# Mutating a nanobody against an HPr domain-containing protein

The target is an HPr domain-containing protein from unclassified Nitrospinota, possibly just one domain of it: METIAVIIKDELGLHAKPAFRLAQLANSFKSELLIENNERKVNGKSVLEILTLSANKGSEIKLVITGEDEKNAADGLKKLLNDSLGEGNGK

The starting nanobody, numbered sequentially along the chain, is: QVQLVESGGGSVQAGGSLRLSCAASGNISSIRSMGWFRQGPGKEREGVASIRTSDGSTYYTDSVKGRFTISQDNAKNTIYLQMNSLKPEDTAMYFCAGSNIPLPGYFFEELVDYWGRGTQVTVSS

Computed backbone of the complex, before any changes:
Amino acid sequence: METIAVIIKDELGLHAKPAFRLAQLANSFKSELLIENNERKVNGKSVLEILTLSANKGSEIKLVITGEDEKNAADGLKKLLNDSLGEGNGK
Amino acid sequence: QVQLVESGGGSVQAGGSLRLSCAASGNISSIRSMGWFRQGPGKEREGVASIRTSDGSTYYTDSVKGRFTISQDNAKNTIYLQMNSLKPEDTAMYFCAGSNIPLPGYFFEELVDYWGRGTQVTVSS
Repeated sequence: METIAVIIKDELGLHAKPAFRLAQLANSFKSELLIENNERKVNGKSVLEILTLSANKGSEIKLVITGEDEKNAADGLKKLLNDSLGEGNGK
Repeated sequence: QVQLVESGGGSVQAGGSLRLSCAASGNISSIRSMGWFRQGPGKEREGVASIRTSDGSTYYTDSVKGRFTISQDNAKNTIYLQMNSLKPEDTAMYFCAGSNIPLPGYFFEELVDYWGRGTQVTVSS
């Protein structure tokens, strides 16, 4: 089991574009992904469920990754979240 | 230090074929996935195909399924993109990409650790 904690820095929060990319990446791995925002838990492979989190800038989200490729999945999700939800590369 | 060098681009009429090559050199043991991105005129760069180098697992974006085939030659540290039934909308700069993560599917730009310079593919009607 791998866990990632991320504080959302994007002004628009975890909106449709990053939610879609997150779900697409998660679906490429065999591991299961749960995304938690305080008391809410959603399937990280579902764009619609991710959007129900309504996670705004400053929210902490927790990713719980479980499966045989969980370390690779965690590495990929960290890269995506740092680029898409953190301070970007200026492009 | 990893370097990726593309070749095989050019001009072809619609319905034609081209084969792109990407040779990797340097610290290639760090590369766990390789693939191709493309950027057409006025468009954002998009993933086209990827291959996990350890087991040869492949992924294709929907617009190229059935027409493009990615493959590898581990002895030469080279991947290929065979492009058949080319269409004008396939016109783009094609970039080789490598990642330290063994990706089983979508090859998002954020996951790329190494980029090639690109090779132009032009498909005329």

Every structure here, and every gain, loss or tie, is computed rather than measured.

1. Is P104T/F108W predicted to gain or lose affinity against the starting nanobody? It gains, and becomes the template, the design that later mutations build on. In the binder's CDR3 loop, Pro104 rests against target Ser28 and Phe29, whereas Thr104 hydrogen-bonds to the Ser28 backbone. Trp108 keeps the phenylalanine's contacts with target Arg21, Gln24 and Leu25 and also reaches Leu80. Either mutation could be responsible.

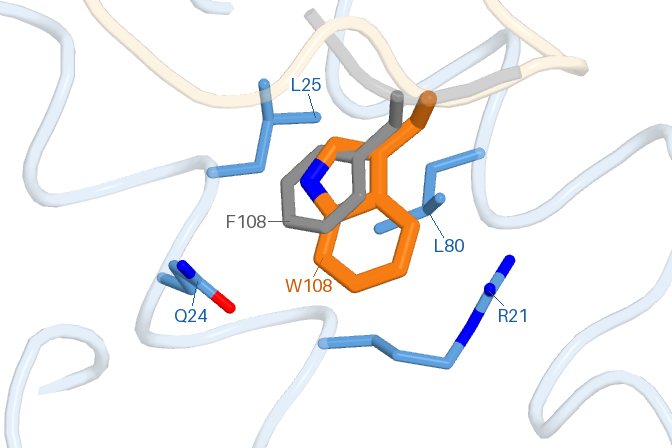
F108W beside target Arg21, Gln24, Leu25 and Leu80, with the old side chain gray, the new one orange and target residues blue. These views use one predicted model apiece and draw its polar contacts as dashes; the text follows the consensus of the predictions, so the two can differ.

2. Does T104N/W108E/L111K gain or lose predicted affinity? It loses heavily, and no reliable complex emerges. The template's Trp108 and Leu111 both lie against target Leu25, so putting charges on that greasy surface is a plausible cause, though Asn104 may contribute.

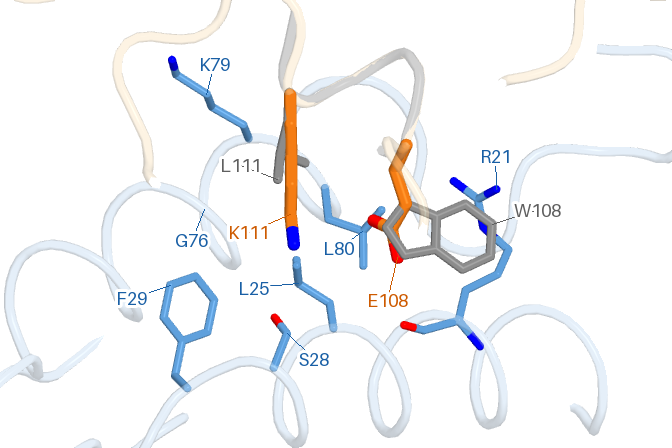
W108E and L111K overlaid on the template's pose, near target Arg21, Leu25 and Leu80.

3. Where does Y106H stand against the template in predicted binding? Far behind, with its placement uncertain. Tyr106 in CDR3 only grazes target Gln24, so the contacts don't explain the drop. The tyrosine might support the loop's shape.

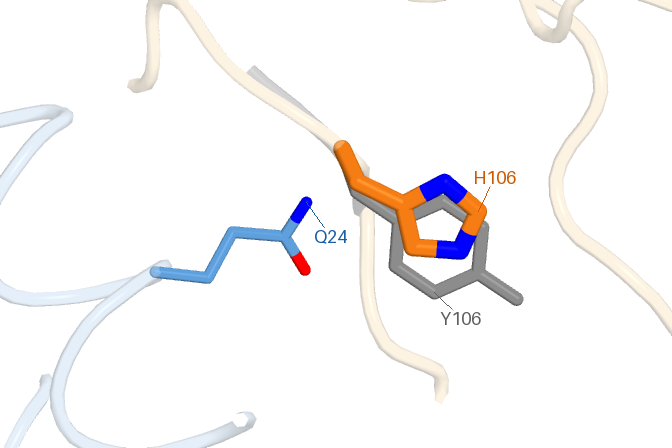
Y106H beside target Gln24.

4. Does T104A/E110D/L111H leave predicted affinity intact? No, it drops sharply, and the binding mode is unresolved. Alanine removes Thr104's hydroxyl, aspartate shortens the side chain that forms a salt bridge with target Arg21, and histidine brings polarity to target Leu25. Any of these could hurt.

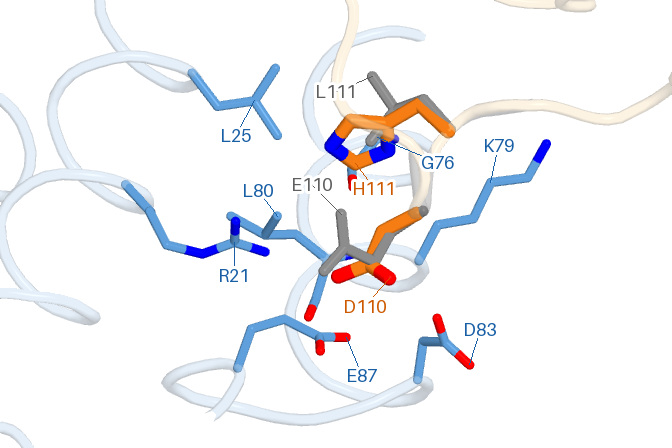
E110D and L111H overlaid on the template's pose, near target Arg21, Leu25 and Leu80.

5. Does L103I/L111V make the modelled binding better? No, much worse, with no dependable pose. The template's Leu103 brushes target Leu25 and Phe29, and Leu111 sits against Leu25. Both replacements are hydrophobic but branch close to the backbone, so shape or reach may be the problem.

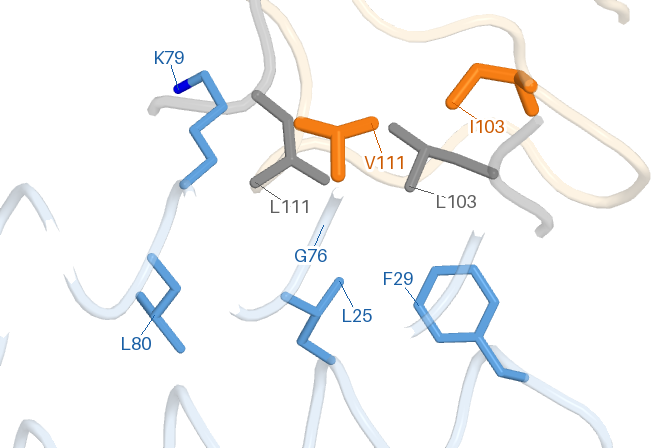
L103I and L111V near target Leu25, Phe29 and Leu80.

6. Does L103V/T104R/W108F gain or lose predicted affinity relative to the template? It loses a great deal and cannot be placed with confidence. Phe108 is already accommodated in the starting nanobody, so suspicion falls more on the shorter Val103 near target Phe29, or the bulky, charged Arg104 near target Ser28.

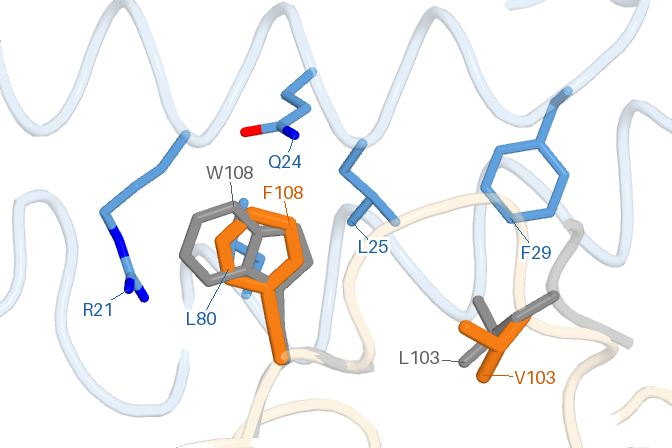
W108F and L103V overlaid on the template's pose, near target Gln24, Leu25 and Phe29.

7. Is P102A expected to gain or lose affinity? It gains, and is the new template. Pro102 leans on target Asn72, while Ala102 makes a backbone hydrogen bond to it, plausibly because alanine has the backbone NH that proline lacks. Nearby, binder Ile101 picks up target Gly76, and Thr104 adds a backbone-to-backbone hydrogen bond with target Ser28.

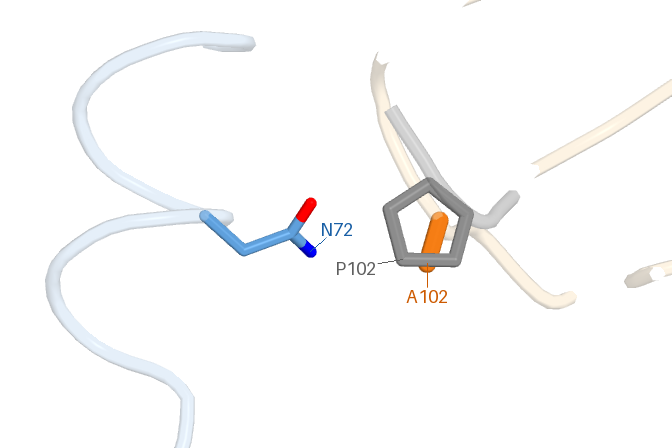
P102A beside target Asn72.

8. Where do the predictions put I101E/W108S/E110Y? Well behind the template, without a trustworthy complex. The template's Ile101 lies across target Phe29, Asp75, Gly76 and Lys79. Charging that position, stripping the ring from 108 and removing Glu110's pairing with target Arg21 disturb three contact points at once.

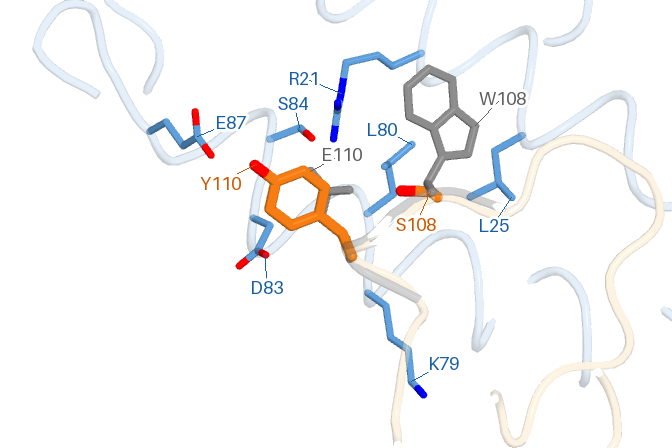
E110Y and W108S overlaid on the template's pose, near target Arg21, Leu25 and Asp83.

9. Does predicted affinity survive D113W? No, it falls steeply. Asp113 in CDR3 forms a salt bridge with target Lys79, and tryptophan merely lies against that lysine. Binder Val112 gains a backbone hydrogen bond to Lys79, but Ile101 loses touch with it. The negative charge appears to matter more than added bulk.

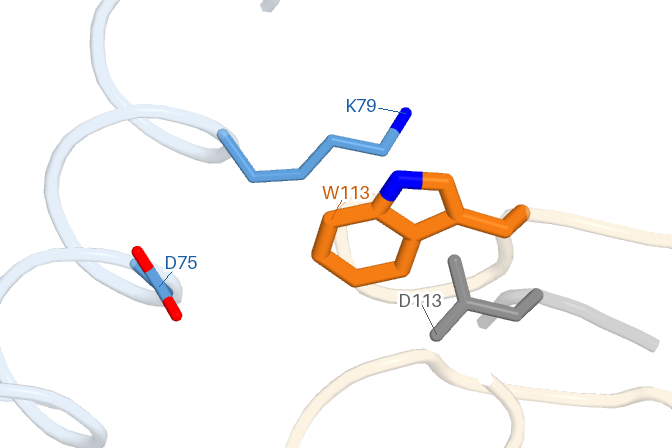
D113W beside target Asp75 and Lys79.

10. Does W108I improve predicted binding? No, it is far weaker. Ile108 keeps target Gln24 and Leu25 but gives up Arg21 and Leu80. Binder Ala102 also loses its hydrogen bond to target Asn72, and Thr104 trades one to target Ser28 for one to Lys30. A broad ring seems necessary to span this patch.

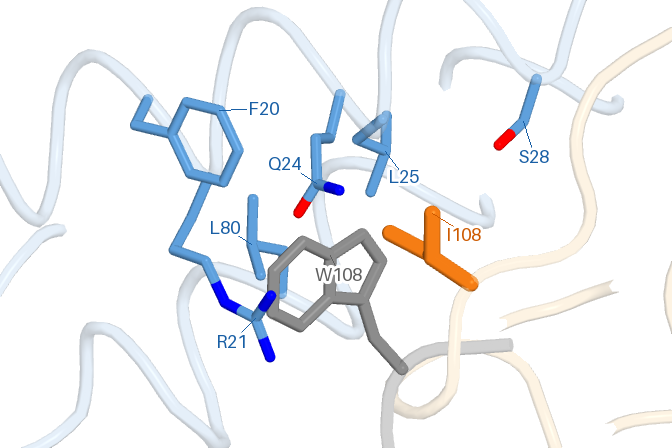
W108I among target Arg21, Gln24, Leu25 and Leu80.

11. Compared with the template, does R32Q/L103N gain or lose modelled affinity? It loses by a wide margin. Arg32 in CDR1 skims target Asn72, and Gln32 makes no lasting contact. Asn103 sits more closely against target Ser28 and Phe29 than leucine does, but a polar amide may suit that aromatic neighbor poorly. The two effects cannot be separated.

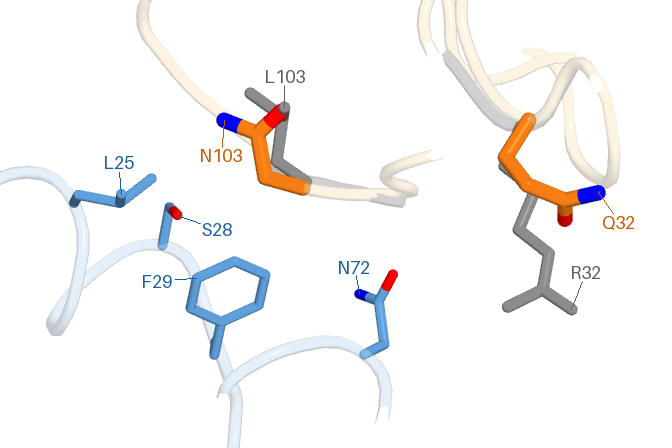
L103N and R32Q near target Ser28, Phe29 and Asn72.

12. Is L103Y predicted to gain or lose affinity? It loses. Tyr103 settles against target Ser28 and Phe29, which leucine only brushes, but neighboring Thr104 loses both its hydrogen bonds to Ser28. The extra packing apparently doesn't repay that cost.

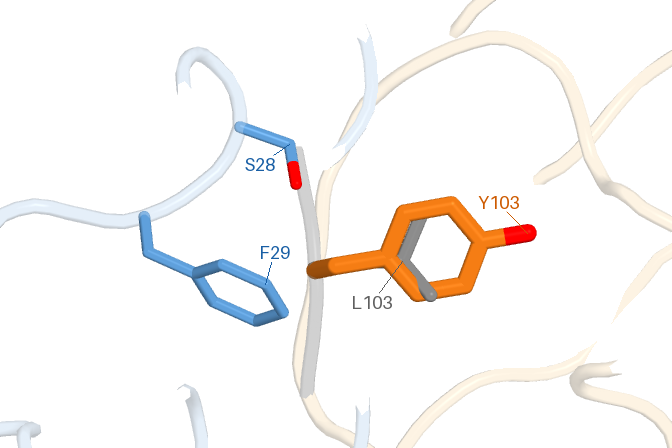
L103Y beside target Ser28 and Phe29.

13. Where does L103F stand in predicted binding? Ahead, so it becomes the template. Phe103 also turns leucine's light touch into packing against target Ser28 and Phe29, but Thr104 stays hydrogen-bonded to Ser28, and binder Leu111 gains target Gly76 and Lys79. The contrast with tyrosine suggests that the ring fits best without a hydroxyl.

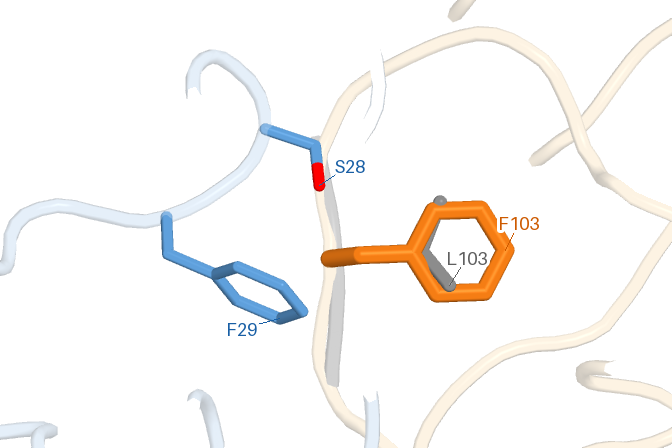
L103F beside target Ser28 and Phe29.

14. Does T104Q/W108F/D113E leave computed affinity unchanged? No, it rises, and this is the next template. Gln104 retains the backbone bond to target Ser28, and Glu113 retains the salt bridge to target Lys79. Phe108 covers target Arg21, Gln24, Leu25 and Leu80, the last of which Trp108 misses in design 13. The gain belongs to the mutations as a set.

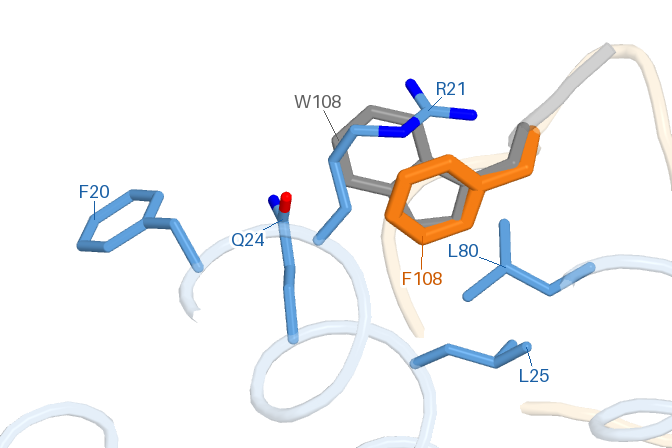
W108F among target Arg21, Gln24, Leu25 and Leu80.

15. Is I101L/A102V/F103T expected to bind better? No, much worse, and its position on the target is unclear. It reshapes Ile101, enlarges the residue bonded to target Asn72 and removes the ring facing target Phe29. This stretch probably needs a close fit, though no single mutation can be blamed.

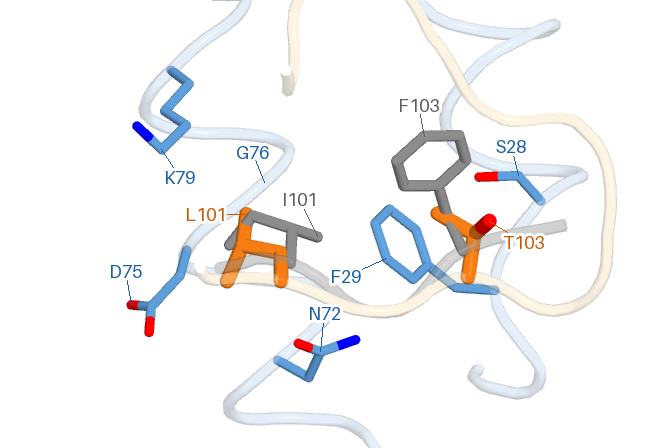
I101L and F103T near target Phe29, Asp75, Gly76 and Lys79.

16. Against the template, does Q104T/F108E gain or lose predicted affinity? It loses heavily. Glu108 forms a salt bridge with target Arg21 and still reaches Leu80, but abandons Gln24 and Leu25. Thr104 loses the backbone bond to target Ser28. Since threonine serves in earlier templates, the missing ring is the likelier cause.

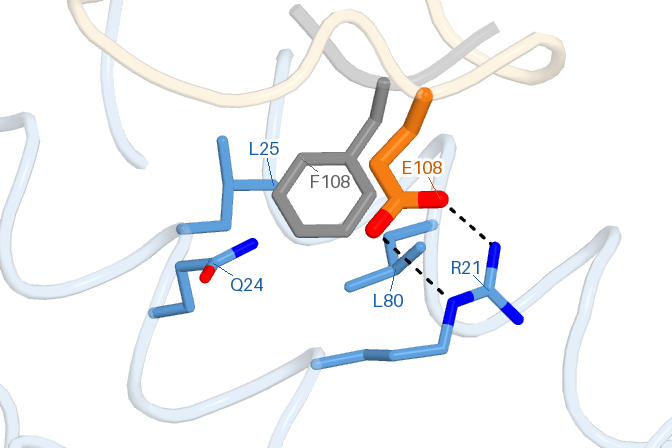
F108E among target Arg21, Gln24, Leu25 and Leu80.

17. Does E110K gain or lose affinity in the model? It loses badly, leaving no credible pose. The template's Glu110 pairs with target Arg21 and rests on Leu80. Lysine reverses the charge, presumably turning attraction into repulsion.

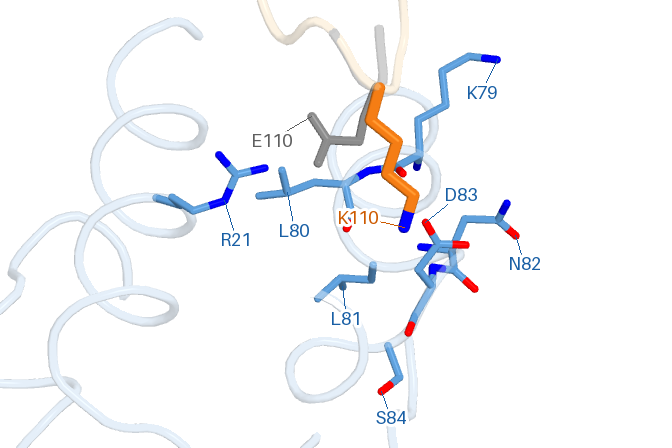
E110K overlaid on the template's pose, near target Arg21, Lys79 and Leu80.

18. Where does Y59M land in predicted binding? About level with the template, which stays in place. Tyr59 in CDR2 has only a glancing contact with target Gln24, and Met59 has no persistent one, so this position seems to contribute little.

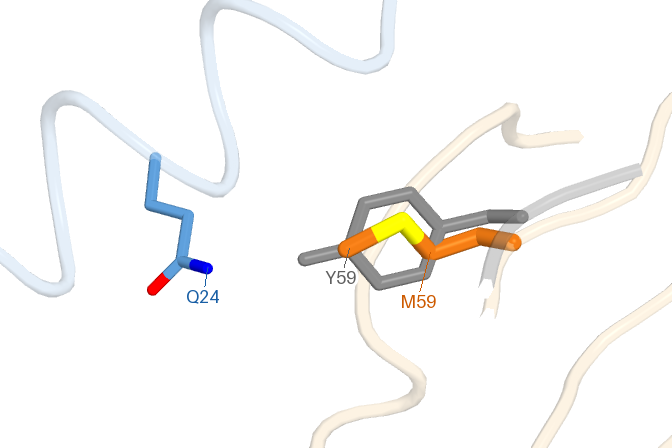
Y59M near target Gln24.

The best overall is design 14, which has a confidently modelled interface and is predicted to bind far better than the starting nanobody. It carries P102A/L103F/P104Q/D113E, with position 108 back at phenylalanine.

Its sequence is: QVQLVESGGGSVQAGGSLRLSCAASGNISSIRSMGWFRQGPGKEREGVASIRTSDGSTYYTDSVKGRFTISQDNAKNTIYLQMNSLKPEDTAMYFCAGSNIAFQGYFFEELVEYWGRGTQVTVSS

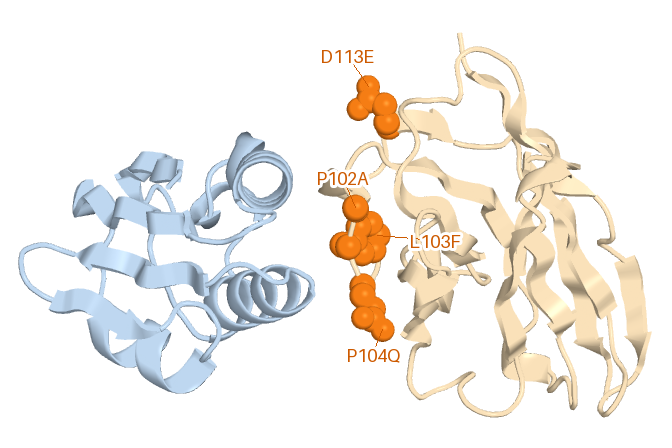
The final complex, with the target pale blue, the binder pale orange and side chains that differ from the start as orange spheres.

The predictions favor a binder whose CDR3 lays hydrophobic side chains across the target's helices and Phe29. That means an aromatic ring at 108 over target Arg21, Gln24, Leu25 and Leu80, and phenylalanine at 103 against target Phe29. Ile101 and Leu111 complete the packing, though both are only ever mutated alongside other positions.

They also favor acidic residues at 110 and 113, paired with target Arg21 and Lys79, and backbone hydrogen bonds from Ala102 to target Asn72 and from position 104 to target Ser28. Tyr106 is worth keeping despite its faint contact. The changes to avoid are a non-aromatic residue at 108, tyrosine at 103, a positive charge at 110 and trading the acid at 113 for bulk.